Side-chain swaps in a minibinder against a CopY family regulator

The target is a CopY family transcriptional regulator from Actinomycetes: MTVDEDGVRDVPMTDAKDERRPAGELEASVMAVLWAAGAPRTPGQVQRSLGAELARTTVTTILTRLHDKGVVERSRQGRGYAYYPVQDAHGLTARRMHSELDRDTDRETVLARFVAQLSPQDERVLRDLLEPGER

The starting design is a 90-residue minibinder: PDEGLTPNQKFVKEIMYQMLNLIFYESEGNPERQKYVEELFDGLEKGDADKMYEALEKANLSKEDAEELELLMYFFFEAPDADFEAYYLQ

Computed backbone of the complex, before any changes:
């Protein structure tokens, strides 16, 4: 961990990423925008979120590629599309659980009651996931 | 229909269609430009290169939009077996 003057981890010089940005890096940036949005986004909206120096063709091409790979879905908006990430049923369920927790003002009581109702098997799984260093 | 198009041509056609859609709606209030964008749509659907080049000259698009559409049209009409995606994203 030596890159920053703060003596932090050796983060690669991301500035060594040059000019055109590798395709995988651009795909990751597009996916991050779609996940952060929480709603379908047009190529223009994605471009604006990515900081407009990217060409619209670049963003549109990446979104079309991601859709062809089955990583995103799209819905009609006018004669074009808005894109959103493919969700599996487990990810959708997890997101719904988090939304319910956020909706209640007394998070601690909700969590306590949720934990109290866990099966032994689910308790073991949760404990393993919360152990330091496992994730 | 996409009968007889290479995989590259199908991909490029999809990109052009979405680009033209964006340009069309950004041209609200400019009926002359929208007219020529509609001619670009029609030329693309019919595979009519001459119509598309003529419409592009008349649409008076921004330099960036015109250059990107010309590149897409090159890969659609002139280089049908090339790999636009690899070229453009590499």
């Amino acid at each position: 961990m030596t890159v920053d003057e703060d003596g932090v981890r050796d983060v690669p010089m991301t500035d060594a990423k040059d000019e055109r940005r590798p395709a995988g890096e651009l795909e990751a940036s597009v996916m991050a925008v779609l996940w952060a949005a929480g709603a379908p986004r047009t190529p223009g909206q994605v471009q604006r979120s990515l900081g407009a120096e990217l060409a619209r063709t670049t963003v549109t091409t990446i979104l079309t590629r991601l859709h062809d790979k089955g990583v995103v879905e799209r819905s009609r908006q006018g004669r074009g599309y808005a894109y959103y990430p493919v969700q599996d049923a487990h990810g959708l369920t997890a997101r719904r659980m988090h939304s319910e927790l956020d909706r209640d003002t007394d998070r601690e009581t909700v969590l306590a009651r949720f934990v109290a109702q866990l099966s032994p098997q689910d308790e073991r799984v949760l404990r393993d996931l919360l152990e330091p260093g496992e994730r | 229909p996409d009968e007889g198009l290479t995989p590259n041509q199908k991909f490029v056609k999809e990109i052009m269609y979405q680009m033209l859609n964006l340009i069309f709606y950004e041209s609200e209030g400019n009926p002359e430009r929208q007219k020529y964008v509609e001619e670009l749509f029609d030329g693309l659907e019919k595979g009519d290169a001459d119509k598309m080049y003529e419409a592009l000259e008349k649409a008076n698009l921004s330099k960036e939009d015109a250059e990107e559409l010309e590149l897409l049209m090159y890969f659609f009409f002139e280089a049908p077996d090339a790999d636009f995606e690899a070229y453009y994203l590499q």

The site on the target centers on a threonine-rich helix carrying T57, T58, T60, T61 and T64, flanked by R56 and R65. Nearby, the target's R79 sits in a loop between strands bearing R74, Y81 and Y83. The binder lays its first helix across this surface, with support from its second, fourth and fifth helices.

All structures and outcomes here are computed, and none is a laboratory measurement. Each variant makes one swap in the best binder so far, the incumbent, and is compared with it.

1. What does N21->D do in the binder's first helix? Prediction: the swap is expected to strengthen binding, and this variant becomes the incumbent. Asparagine simply rests against the target's R79, whereas aspartate packs against both R79 and G80 and hydrogen-bonds to their backbone. A carboxylate plausibly suits this loop because it can accept backbone hydrogen bonds while sitting near a positive arginine. Elsewhere, binder L72 loses contact with target T57.

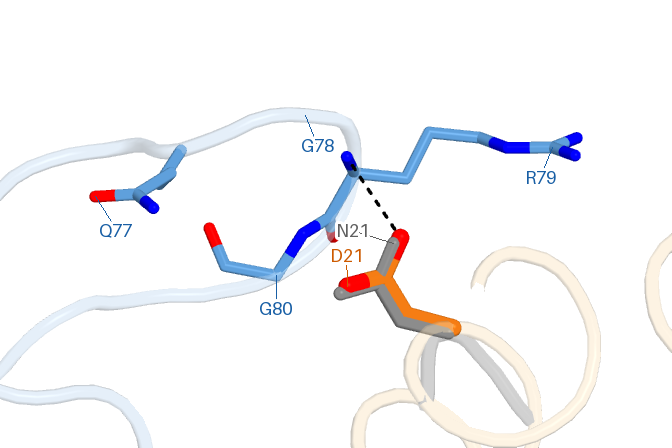
N21->D beside target Q77 to G80, with the old binder laid onto the new pose, the old side chain gray, the new one orange and target residues blue. Here and below, any dashes link polar atoms that lie close in one sampled model; the discussion ignores those that don't recur across predictions.

2. How does I15->V, also in the first helix, fare? Prediction: modelled binding strengthens, so V15 joins D21 in the incumbent. Isoleucine touches target T60, T61 and T64. Valine keeps T60 and T64, and binder F11 now reaches target R65. The smaller branched side chain may let the helix settle more comfortably against the threonines.

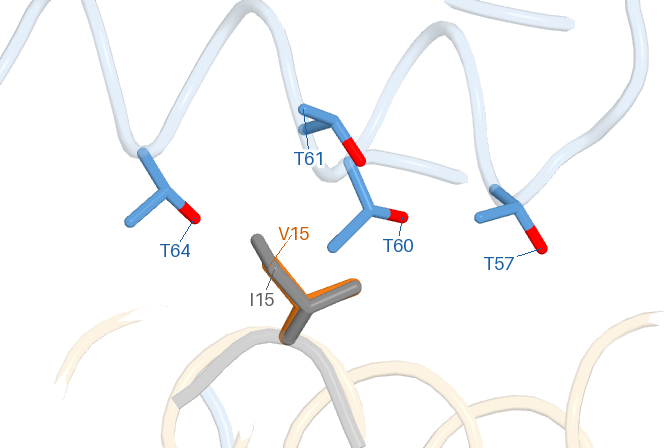
I15->V with target T57, T60, T61 and T64.

3. What about L22->P, farther along that helix? Prediction: this is expected to weaken binding sharply. Leucine only grazes target P43, G44, R56 and T60, and proline keeps just a faint touch on R56. Binder V15 and Q18 also lose their contacts with target T64. Because leucine's own contacts are so light, the likelier cause is the backbone: proline lacks an amide hydrogen and tends to distort a helix.

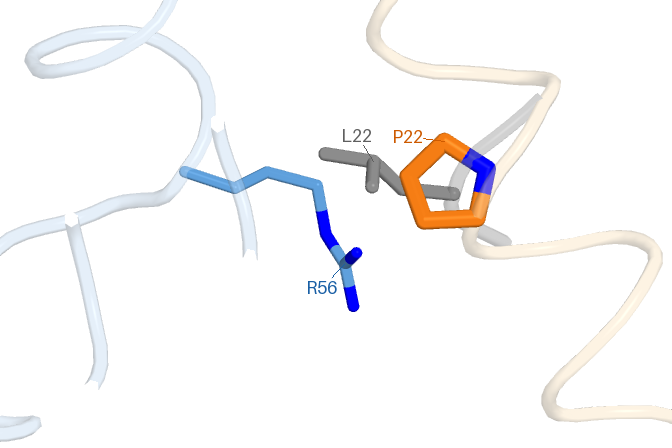
L22->P near target R56, with the old binder laid onto the new pose.

4. What happens with D21->L, a hydrophobic side chain facing the target's loop? Prediction: computed binding is much weaker. Leucine still leans on target R79 but gives up the backbone hydrogen bonding and the contact with G80, while binder Q18 slips off target Y81 and Y83. New packing by binder V15, L22 and L72 apparently cannot replace a charged, hydrogen-bonding group here.

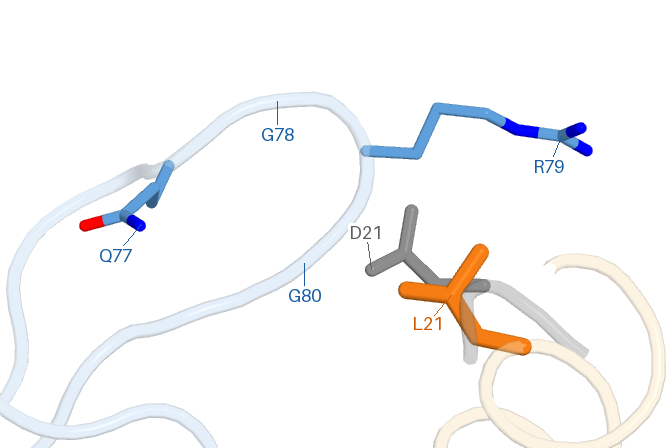
D21->L with target Q77, G78, R79 and G80.

5. How does the first helix take Q18->M? Prediction: the swap is expected to weaken binding greatly. Glutamine hydrogen-bonds to target T64 and Y83. Methionine packs among target P43, T60, T64 and Y83 without those bonds, and binder D21 loses its bond to the backbone of target R79. This hydroxyl-lined patch seems to need a polar partner as well as something to fill it.

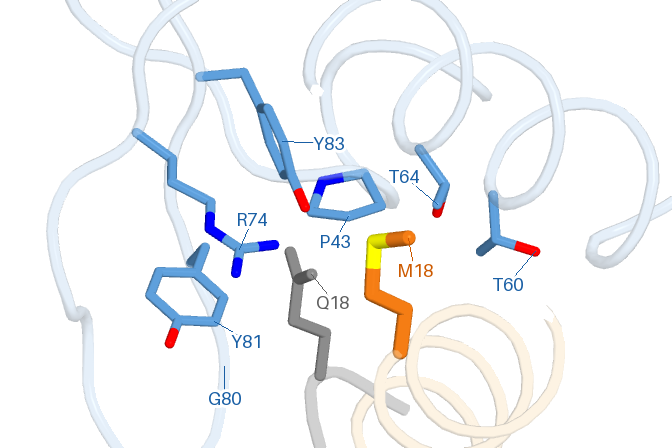
Q18->M among target P43, T60, T64, Y81 and Y83.

6. What does P31->E change in the second helix? Prediction: modelled binding is about the same, and the incumbent stays. Neither proline nor glutamate makes a lasting contact with the target, so the added charge probably has nothing to pair with.

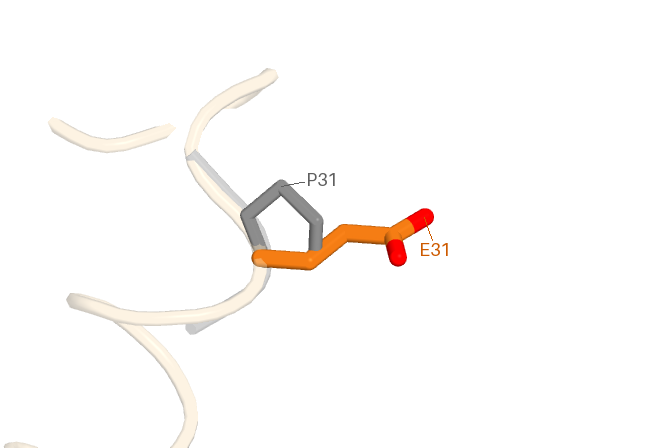
P31->E, with no target residue close enough to draw.

7. How about Y88->R in the fifth helix? Prediction: it weakens computed binding. Tyrosine lies across target T57, T58 and T61 and hydrogen-bonds to T58. Arginine bonds to T57 and T58, but loses the packing on T57 and the bond to T58's backbone. Binder F11 also leaves target R65, and binder V15 leaves target T64. A flat, rigid ring may cover these threonines better than a flexible, charged chain.

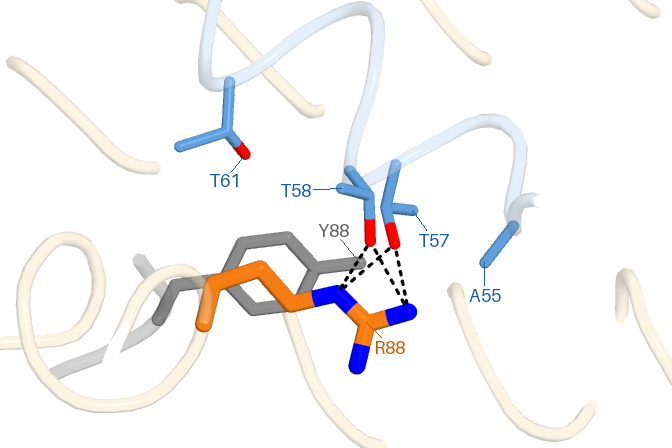
Y88->R with target A55, T57, T58 and T61.

8. Back in the first helix, what follows from Q18->L? Prediction: binding is expected to weaken. Leucine retains only the contact with target T60, dropping glutamine's packing against Y81 and Y83 and its hydrogen bonds to T64 and Y83. As with methionine, binder D21 loses its bond to the backbone of target R79, which suggests that Q18 helps position its neighbor.

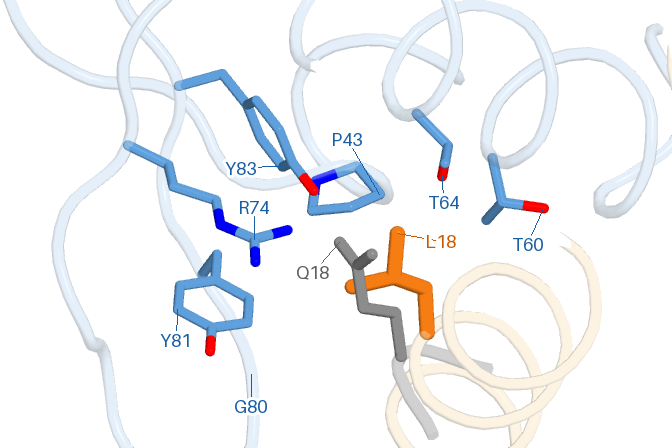
Q18->L among target P43, T60, T64, Y81 and Y83.

9. What is the effect of F41->L in the second helix? Prediction: modelled binding weakens greatly. Both side chains touch target R79, so the direct contact does not explain the result. Elsewhere, despite some new packing, binder D21 loses its bond to the target's R79 backbone and its contact with G80, and binder M19 leaves target T57. The aromatic ring may help hold the loop where D21 can engage it.

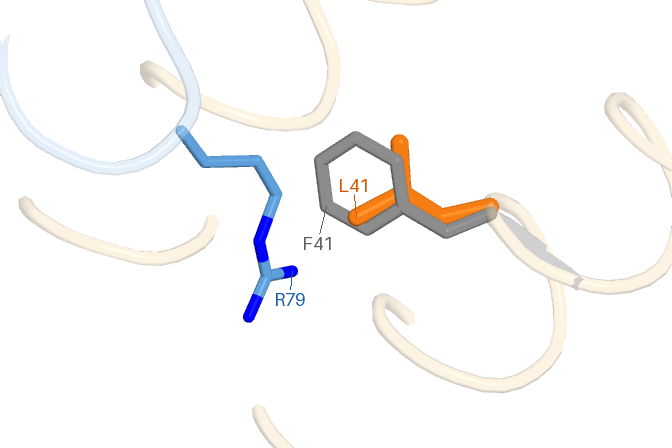
F41->L beside target R79, with the old binder laid onto the new pose.

10. What does the charge reversal E26->R do in the first helix? Prediction: much weaker binding is expected. Glutamate forms a salt bridge with target R56, and arginine would put like charges together, making repulsion a reasonable explanation. The variant cannot be placed on the target with confidence, however, so its contacts are unknown.

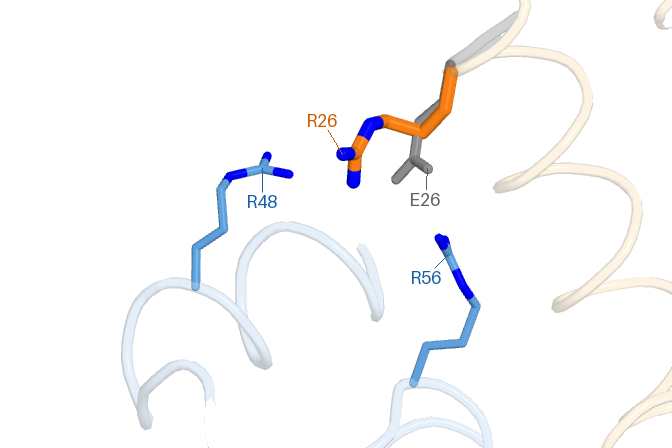
E26->R near target R48 and R56, with the variant laid onto the earlier design's pose.

11. How does L89->T play out in the fifth helix? Prediction: the swap weakens modelled binding. Leucine nestles against target T61 and I62, while threonine merely brushes R65. Binder Y88 also loses its contact with target T61. The shorter, more polar side chain probably lacks the reach to cover this nonpolar spot.

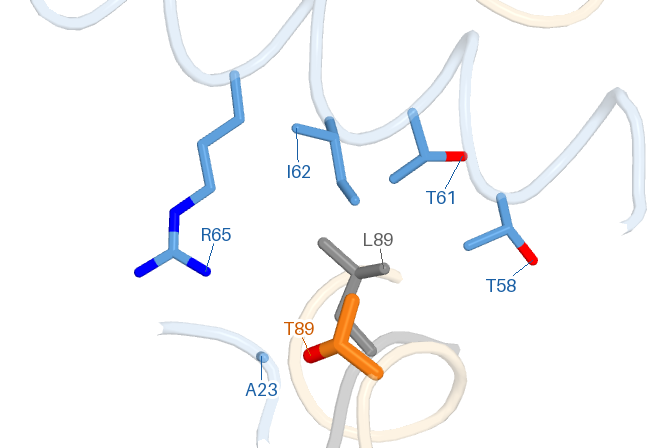
L89->T with target A23, T58, T61, I62 and R65.

12. What happens when M19->E puts a charge in the first helix? Prediction: it is expected to strengthen binding, and E19 is carried forward with V15 and D21. Methionine only packs against target R56 and T57. Glutamate forms a salt bridge with R56, and it both touches and hydrogen-bonds to T57 and T60, an apparently better match for such polar surroundings. Binder Q18 shifts too, trading its bonds to target T64 and Y83 for one to the Y81 backbone and settling against P43 and G80.

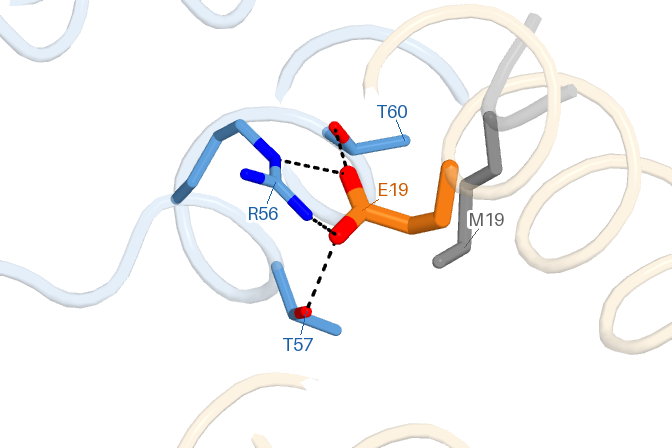
M19->E with target R56, T57 and T60.

13. What does a larger ring, Y87->W, do in the fifth helix? Prediction: computed binding is essentially unchanged, so the incumbent keeps Y87. Tyrosine has no persistent partner on the target. Tryptophan reaches target G7, and binder L89 picks up target R65, but these additions seem to matter little.

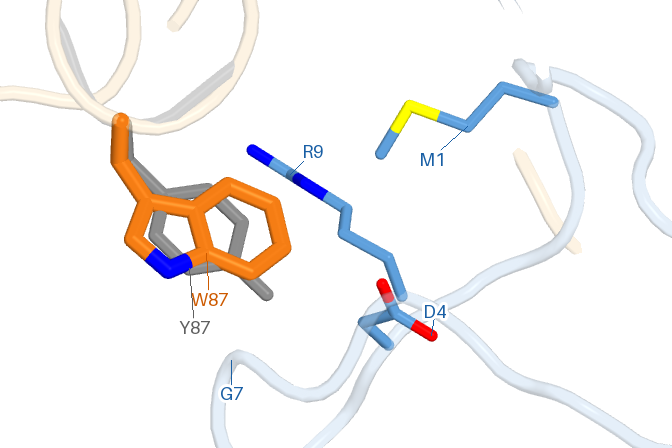
Y87->W near target M1, D4, G7 and R9, with the old binder laid onto the new pose.

14. With E19 in place, how does the reversal D21->N fare? Prediction: binding is expected to weaken sharply. Asparagine still packs against target R79 and G80 and bonds to the R79 backbone, but the bond to G80 goes. Binder Q18 also moves its hydrogen bond from the backbone of target Y81 to Y83. Since asparagine and aspartate are nearly the same shape, the difference likely lies in the carboxylate's charge and its ability to accept hydrogen bonds.

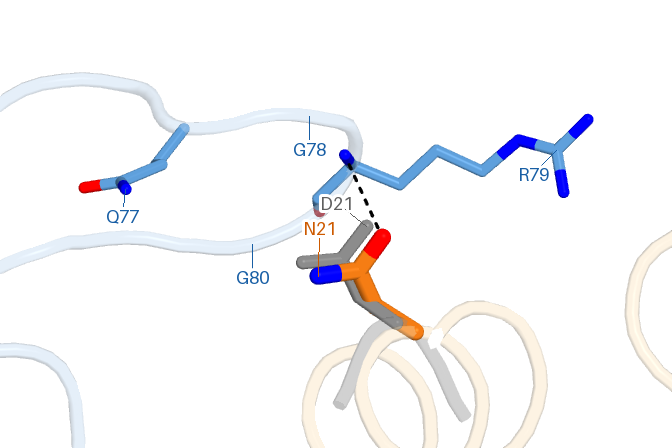
D21->N with target Q77, G78, R79 and G80.

15. What about Y87->L, an aliphatic side chain in the fifth helix? Prediction: modelled binding holds about level, and the incumbent stands. Neither residue stays in contact with the target. Together with the tryptophan variant, this suggests that position 87 contributes little, even though it is next to binder Y88.

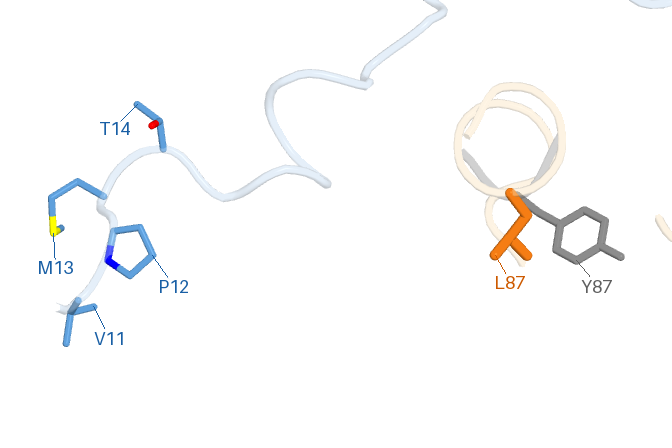
Y87->L near target V11, P12, M13 and T14.

16. How does Q18->L fare now that its neighbor is E19? Prediction: it greatly weakens computed binding. Leucine touches target T60 and Y81, but lacks glutamine's bond to the Y81 backbone and its contacts with P43 and G80. Binder V15 and E19 stop packing against target T60, and binder D21 again loses its bond to target R79. In either arrangement, glutamine's amide appears to support the surrounding contacts.

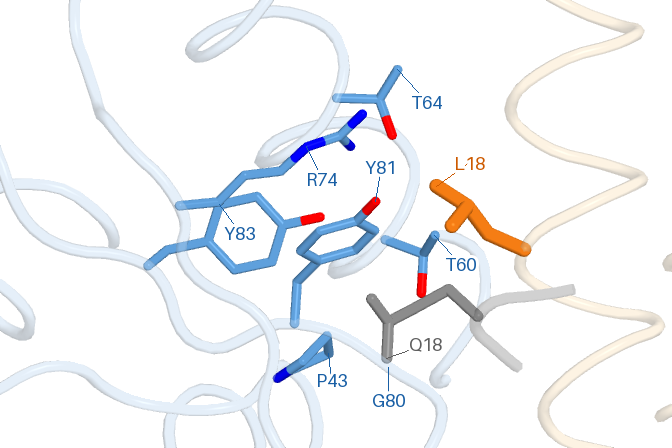
Q18->L among target P43, T60, G80, Y81 and Y83.

17. What does Y74->N do in the fourth helix? Prediction: no appreciable change in binding is expected, and the swap is not kept. Neither the large ring nor the small amide engages the target consistently, which probably explains why such different side chains perform alike.

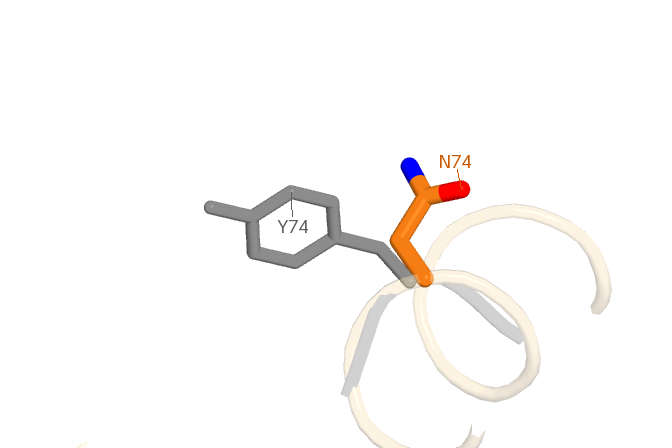
Y74->N, with the old binder laid onto the new pose and no target residue near enough to draw.

18. How does the target's loop receive D21->Y? Prediction: modelled binding is far weaker. Tyrosine spreads over target G78, R79 and G80 and bonds to the backbone of Q77, but aspartate's bonds to R79 and G80 disappear. Binder V15 loses target T60, and binder Q18 rearranges. Like leucine and asparagine, tyrosine is uncharged, which again points to the value of a small, negative side chain here.

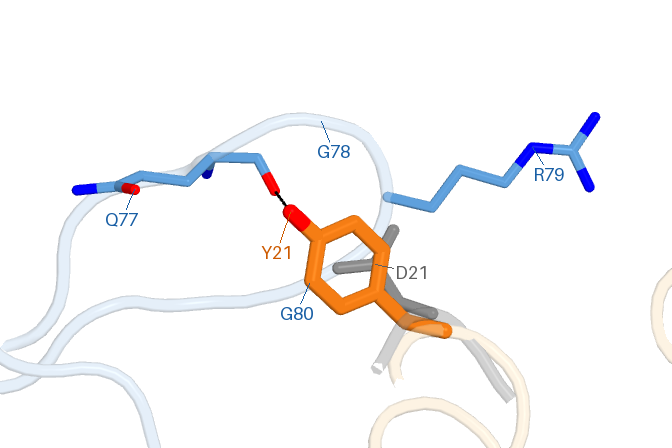
D21->Y with target Q77, G78, R79 and G80.

19. What comes of E68->Y in the fourth helix? Prediction: the swap is expected to weaken binding. Glutamate rests against target T57, and tyrosine keeps that contact while adding A55, so local packing offers no clear explanation. Binder Q18 moves away from target P43 and G80 and returns to bonding with T64 and Y83. That shift, or the loss of negative charge near target R56, may contribute.

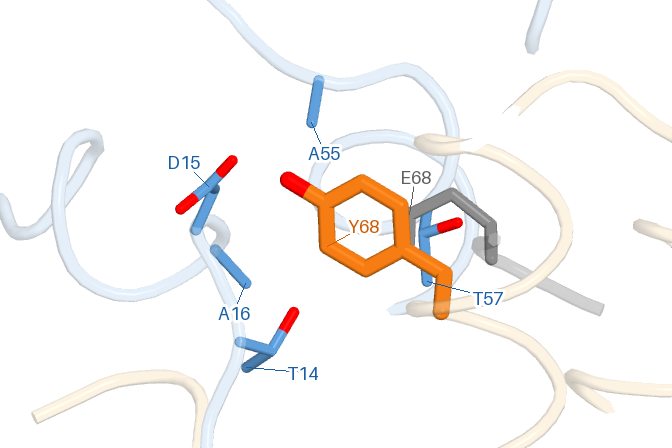
E68->Y with target T14, D15, A16, A55 and T57.

The best design overall is variant 12, which carries I15->V + M19->E + N21->D: PDEGLTPNQKFVKEVMYQELDLIFYESEGNPERQKYVEELFDGLEKGDADKMYEALEKANLSKEDAEELELLMYFFFEAPDADFEAYYLQ

It is predicted to bind far more strongly than the starting design, and its interface is modelled with confidence.

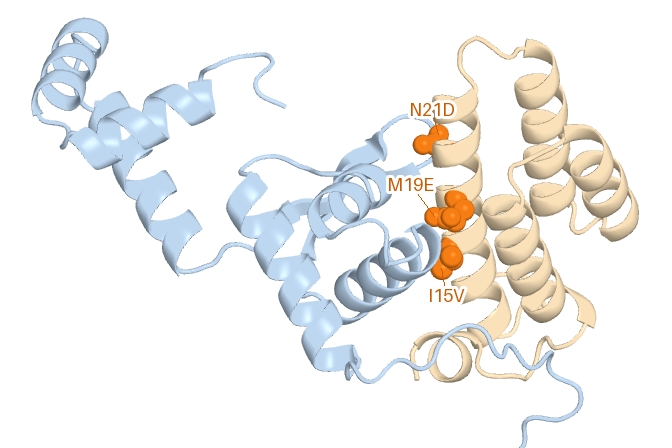
The whole final complex, with the target pale blue, the binder pale orange and the changed side chains V15, E19 and D21 as orange spheres.

So what does this target want from a binder? The predictions favor acidic side chains facing its arginines. Binder D21 engages the target's backbone at R79 and G80, while binder E38 pairs with R79 and binder F41 sets a ring against it. Binder E19 and E26 form salt bridges with target R56, and E19 also bonds to the nearby threonines. Further salt bridges run from binder E14, D65 and E85 to target R74, R56 and R65 respectively, though no variant tests them.

Along the target's threonine-rich helix, the predictions favor a compact valine at binder position 15, a hydrogen-bonding glutamine at 18, a tyrosine ring at 88 and a hydrophobic leucine at 89. Binder positions 31, 74 and 87 tolerate the swaps tried. The predictions argue against uncharged replacements for D21, nonpolar ones for Q18, proline at 22, arginine at 26 or 88, leucine at 41, tyrosine at 68 and threonine at 89. On this polar surface, they favor well-placed charges and hydrogen bonds over added bulk.